A proline set in a strand, together with a leucine from a helix, formed a nonpolar patch beneath two aromatic rings of the starting antibody Fv. The target was an archaeal cupin domain protein, possibly one domain of a longer chain.

Target: MEEILDALQAASSVTKPIMENDRVRVFDAWFKPGVKAAMHSHPDHVIYVLNGGKLKLTTSKGKTQEVDLKAWQAIWMDATSHSAENLGKTDVHLLVVELKA

Starting design: VH: DVQLQESGPSLVKPSQTLSLTCSVTGDSRRRGKYSWIRKFPGNRLEYMGFVKKDGSTSYNPSLKSRISITRDTSKNQYYLDLNSVTTEDTATYYCANIDRSYWGQGTLVTVSA VL: DIVLTQSPATLSVTPGNSVSLSCRASQSIYFLVHWYQQKSHESPRLLIKYVSLLQSGIPSRFSGSGSGTDFTLSINSVETEDFGMYFCQQSYTVHLTFGGGTKLEIK

All structures and outcomes here were computed predictions of the interface, not laboratory measurements. Numbering runs sequentially along each chain. Antibody residues are marked heavy or light, and unmarked residues are the target's.

Trial 1 combined light F31Y and light V94R, and the modelled interface improved. In CDR-L1, light Y31 kept the phenylalanine's packing on L8, S12, T15 and P17, reached K16, and added hydrogen bonds to T15's side chain and backbone. In CDR-L3, light V94 had rested on E3 and L5. The arginine retained L5, formed a salt bridge with E2 and bonded to E3's backbone. Either swap could have helped, and both entered the running best.

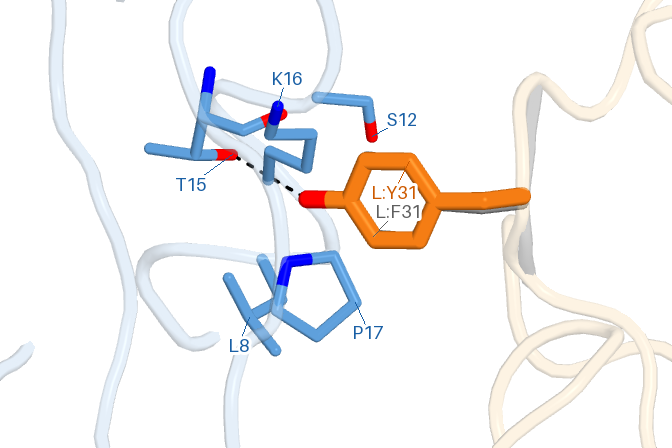
Light F31Y beside L8, S12, T15, K16 and P17, with the old side chain gray, the new one orange and target residues blue. In every panel, a dashed line is a polar contact in that particular model; the text counts only contacts that most of the models share.

Trial 2, heavy F50Q with light Y50F, left the score about level. Heavy Q50 in CDR-H2 exchanged packing on E3 for a hydrogen bond. Light F50 in CDR-L2 lost the tyrosine's bonds to E20 and R25 but still covered L8 and P17 and leaned on R25, suggesting that the hydroxyl was dispensable.

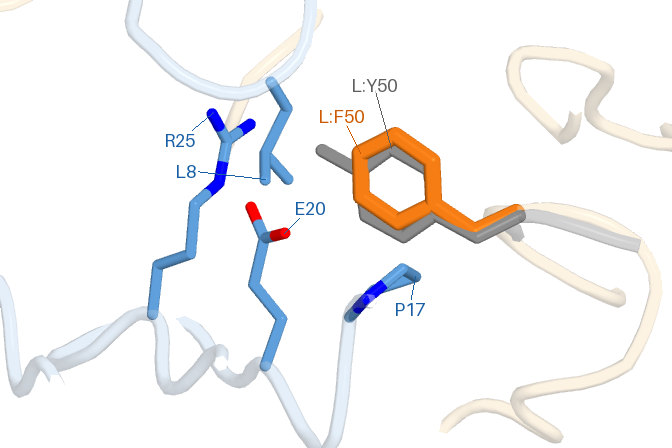
Light Y50F with L8, P17, E20 and R25.

With heavy K52H and light Y50I in trial 3, the modelled interface deteriorated sharply. The swaps removed a lysine paired with E3 and the ring over L8 and P17. The antibody could no longer be placed reliably, so neither new side chain's contacts could be read.

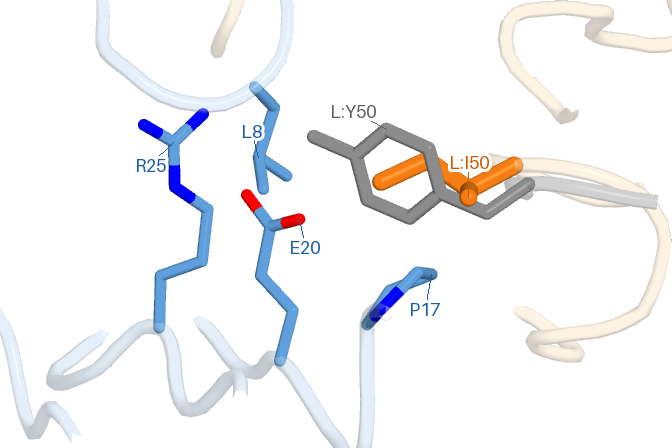
Light Y50I with L8, P17, E20 and R25.

Trial 4 paired heavy K52Y with light Y50P and was far inferior by the score, again without a trustworthy pose. Proline offers no broad flat face and restricts the backbone, though the accompanying loss of heavy K52 left the cause uncertain.

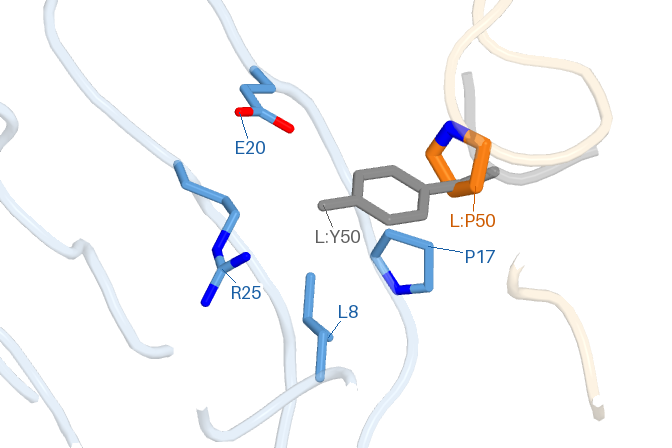
Light Y50P with L8, P17, E20 and R25.

Heavy F50R and light Y92W, in trial 5, made little difference. The arginine formed a salt bridge with E3 while heavy K52 lost its own, so one positive partner may simply have replaced another. In CDR-L3, light W92 only grazed Q9 and S12, as the tyrosine had.

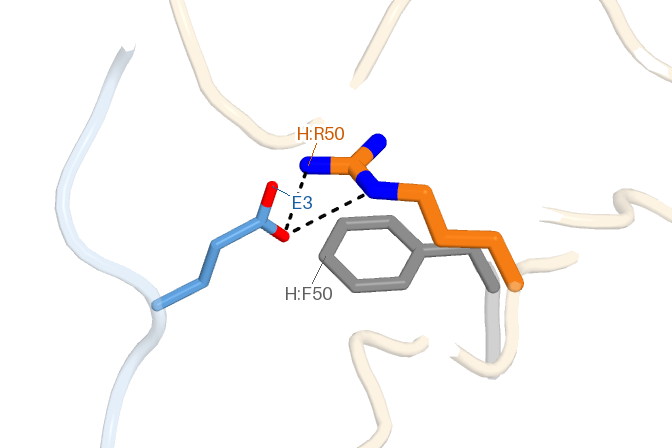
Heavy F50R beside E3.

Trial 6 introduced heavy R29Q and heavy Y102T, and the modelled interface held steady. Heavy R29 in CDR-H1 had bonded to D22 and K100 and touched A101, whereas glutamine kept only the bond to K100's backbone. Heavy T102 in CDR-H3 dropped the tyrosine's bond to D22. These contacts apparently contributed little.

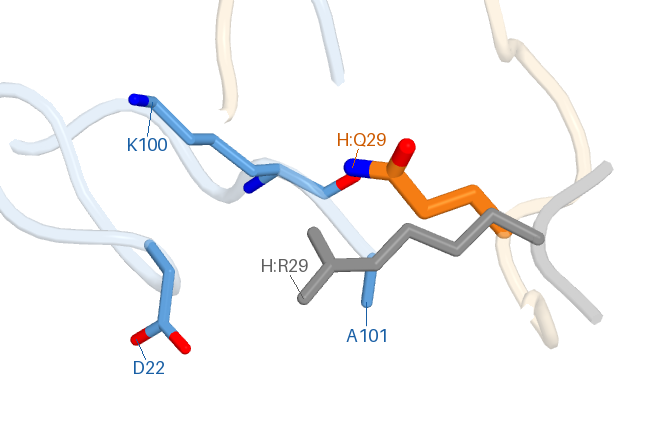
Heavy R29Q with D22, K100 and A101.

Heavy R31E with light L32F made trial 7 markedly inferior by the score. Heavy E31 settled against A101, which the arginine had only brushed. Light F32 in CDR-L1 extended from L8 to Q9 and S12, but light Y31 lost L8 and light Y30 lost S12. The larger ring may have crowded its neighbours, although the charge reversal could also have hurt.

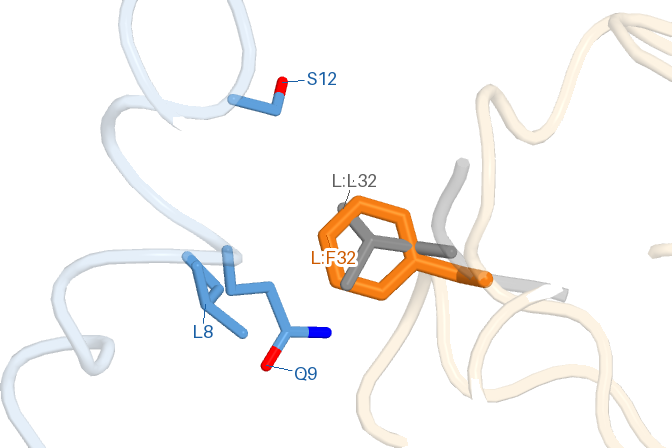
Light L32F beside L8, Q9 and S12.

In trial 8, light L53R and light Y92N caused the modelled interface to deteriorate. Light L53 in CDR-L2 had packed on I18 and M19. Arginine kept I18 and bonded to the P17 and I18 backbone, but left M19. Light N92 gained hydrogen bonds to Q9 and S12, while bonds to D22 and E20 disappeared elsewhere. The new polar contacts perhaps failed to repay the lost nonpolar packing.

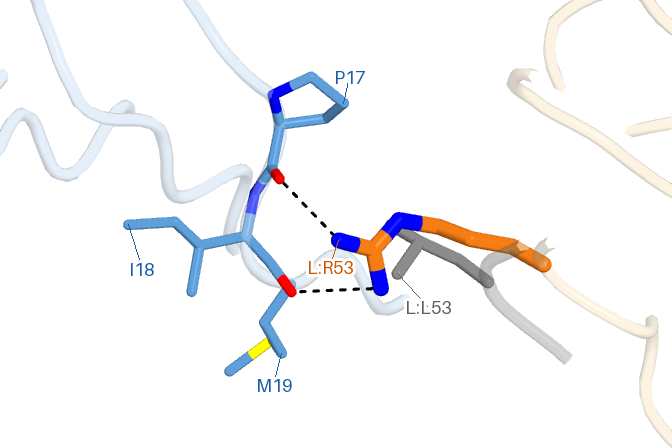
Light L53R with P17, I18 and M19.

Trial 9, heavy G32S plus light Y30D, scored much like the running best. Heavy position 32 made no lasting contact either way. Light D30 gave up the tyrosine's packing on S13 but hydrogen-bonded to S12, so a small polar residue seemed adequate beside these serines.

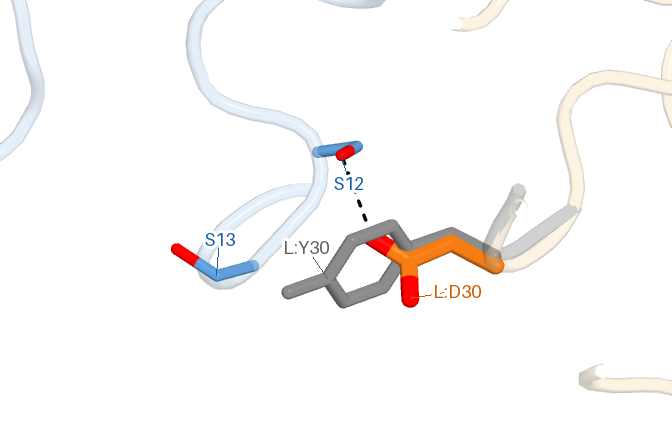
Light Y30D beside S12 and S13.

Light Y50R and light S91Q came together in trial 10, where the modelled interface deteriorated badly and no dependable pose emerged. Arginine replaced the ring on L8 and P17 with a positive charge near R25, plausibly a poor match. Light S91 had bonded to Q9 through its backbone, and the glutamine's effect could not be separated.

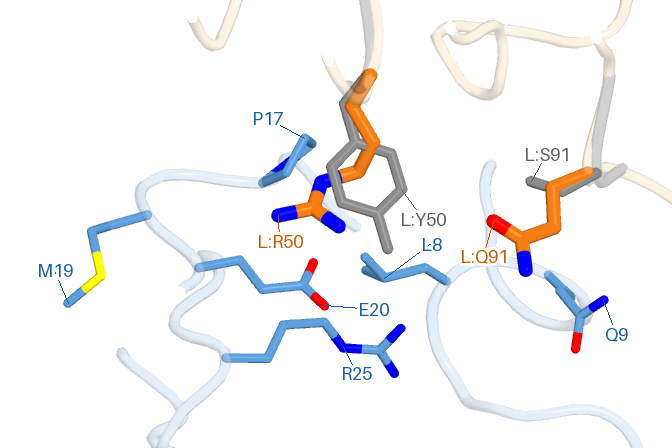
Light Y50R and light S91Q laid onto the earlier design's pose, with L8, Q9, P17, M19, E20 and R25.

For trial 11, heavy T57I and light S91E, the score was essentially unchanged. Heavy position 57 lost only a glancing touch on M1. Light E91 kept the bond to Q9 despite lying near the like-charged D6, consistent with a contact made by the main chain.

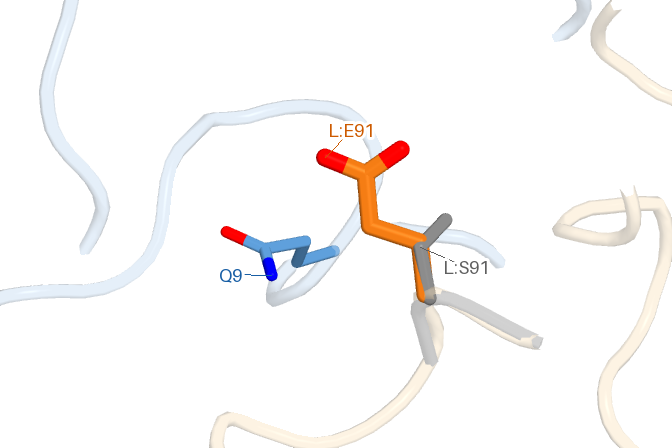
Light S91E beside Q9.

Trial 12 joined light Y31G to light L32M and proved far inferior by the score. Glycine surrendered all the tyrosine's packing and both bonds to T15, while methionine kept L8 and added Q9. The missing ring was the likelier cause, though it was not tested alone.

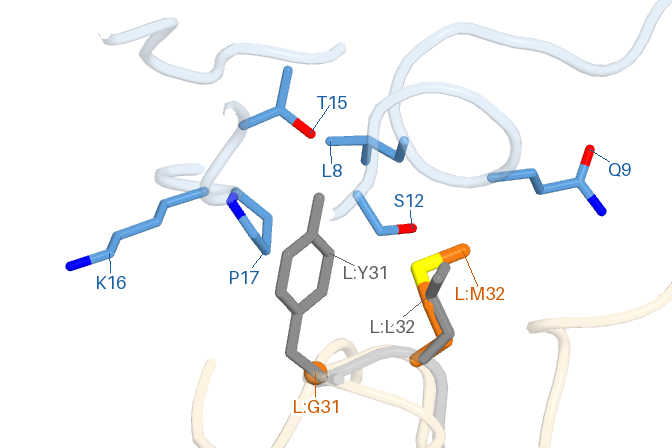
Light Y31G and light L32M with L8, Q9, S12, T15, K16 and P17.

After light L53Y and light Y92W in trial 13, the modelled interface deteriorated. Light Y53 packed on P17 and I18 and bonded to P17's backbone but, like the earlier arginine, abandoned M19. Light W92 rested on S12. Since that tryptophan had been tolerated in trial 5, suspicion fell on the leucine's replacement.

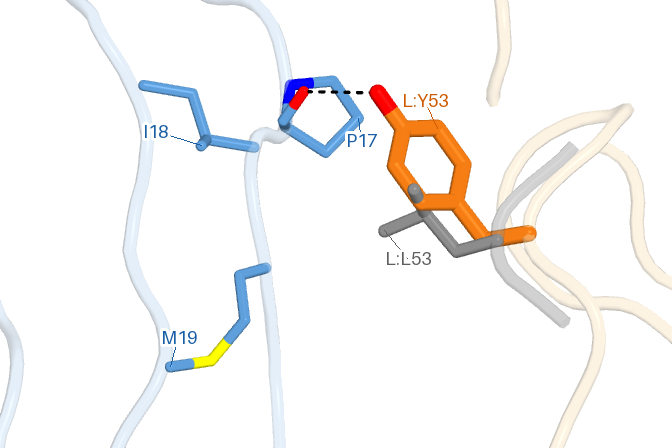
Light L53Y with P17, I18 and M19.

Trial 14 made heavy K52N and heavy K53D, with no appreciable change in score. Heavy N52 lost the salt bridge and scarcely reached E3, while heavy position 53 stayed off the target. That bridge thus looked expendable, pointing toward light Y50 in trials 3 and 4, although bulky rings at heavy position 52 might also have interfered.

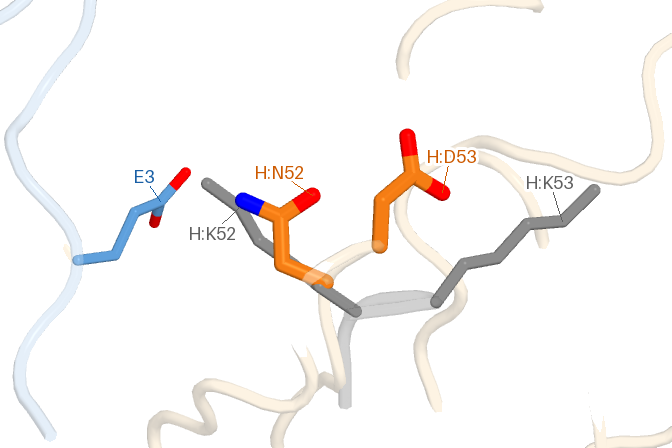
Heavy K52N and heavy K53D near E3.

With light L32Y and light R94N in trial 15, the design was greatly inferior by the score and lacked a credible pose. Tyrosine put extra bulk where leucine had met L8, and asparagine removed the charge paired with E2. Either could have been responsible.

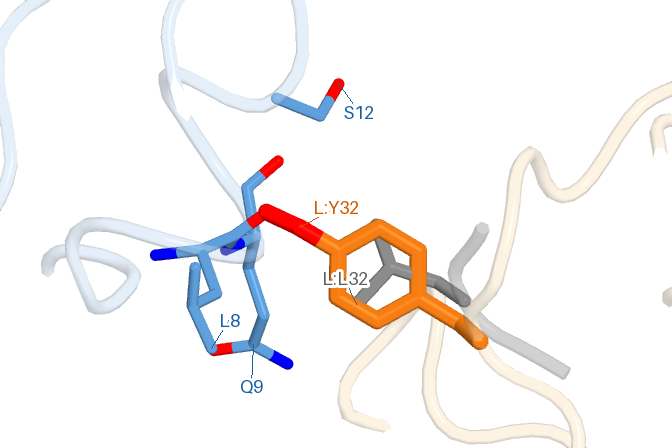
Light L32Y with L8, Q9 and S12.

Trial 16 combined heavy K52N with heavy S56I, and the modelled interface improved greatly. Heavy S56 in CDR-H2 had only skimmed M1, whereas isoleucine packed on E2 and E3, presumably against their nonpolar stems. Heavy N52 traded the lysine's salt bridge for a hydrogen bond to E3 and remained packed there. Comparison with trial 14 suggested that isoleucine mattered, perhaps by helping to seat the asparagine, but it was never tried alone. Both swaps were carried forward.

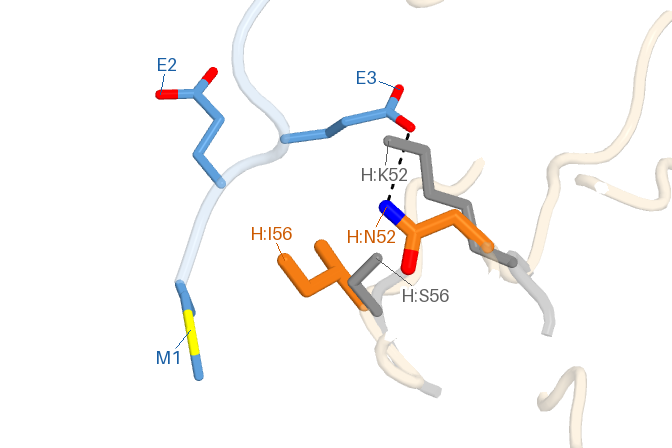
Heavy S56I and heavy K52N with M1, E2 and E3.

The overall best design carried light F31Y, light V94R, heavy K52N and heavy S56I. It was far superior to the start by the score, with a confidently predicted interface.

Final design: VH: DVQLQESGPSLVKPSQTLSLTCSVTGDSRRRGKYSWIRKFPGNRLEYMGFVNKDGITSYNPSLKSRISITRDTSKNQYYLDLNSVTTEDTATYYCANIDRSYWGQGTLVTVSA VL: DIVLTQSPATLSVTPGNSVSLSCRASQSIYYLVHWYQQKSHESPRLLIKYVSLLQSGIPSRFSGSGSGTDFTLSINSVETEDFGMYFCQQSYTRHLTFGGGTKLEIK

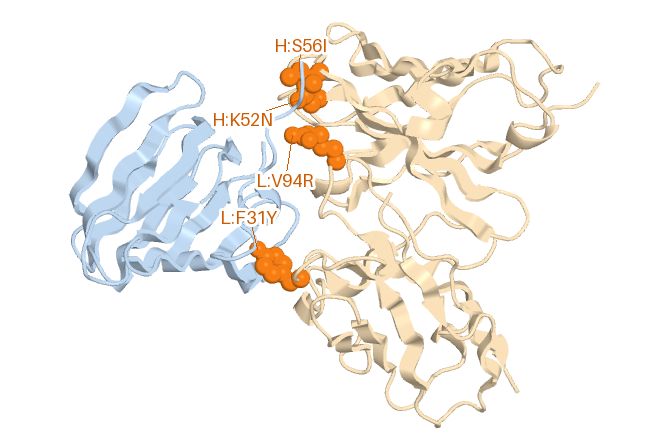
The whole final complex, with the target pale blue, the binder pale orange and side chains differing from the start as orange spheres.

The predictions favored aromatic cover for L8 and P17, from a tyrosine at light 31 that also bonded to T15 and either tyrosine or phenylalanine at light 50. They favored leucine at light 32 against L8 and at light 53 against I18 and M19. Around E2 and E3, they preferred charge, hydrogen bonding and packing together, supplied by light R94, heavy N52 and heavy I56. Light positions 30 and 92 and the heavy-chain contacts around D22 appeared more forgiving. With the caveat that every swap had a partner, the changes to avoid were removing either central ring, enlarging light L32, and trading light L53's packing on M19 for backbone hydrogen bonds.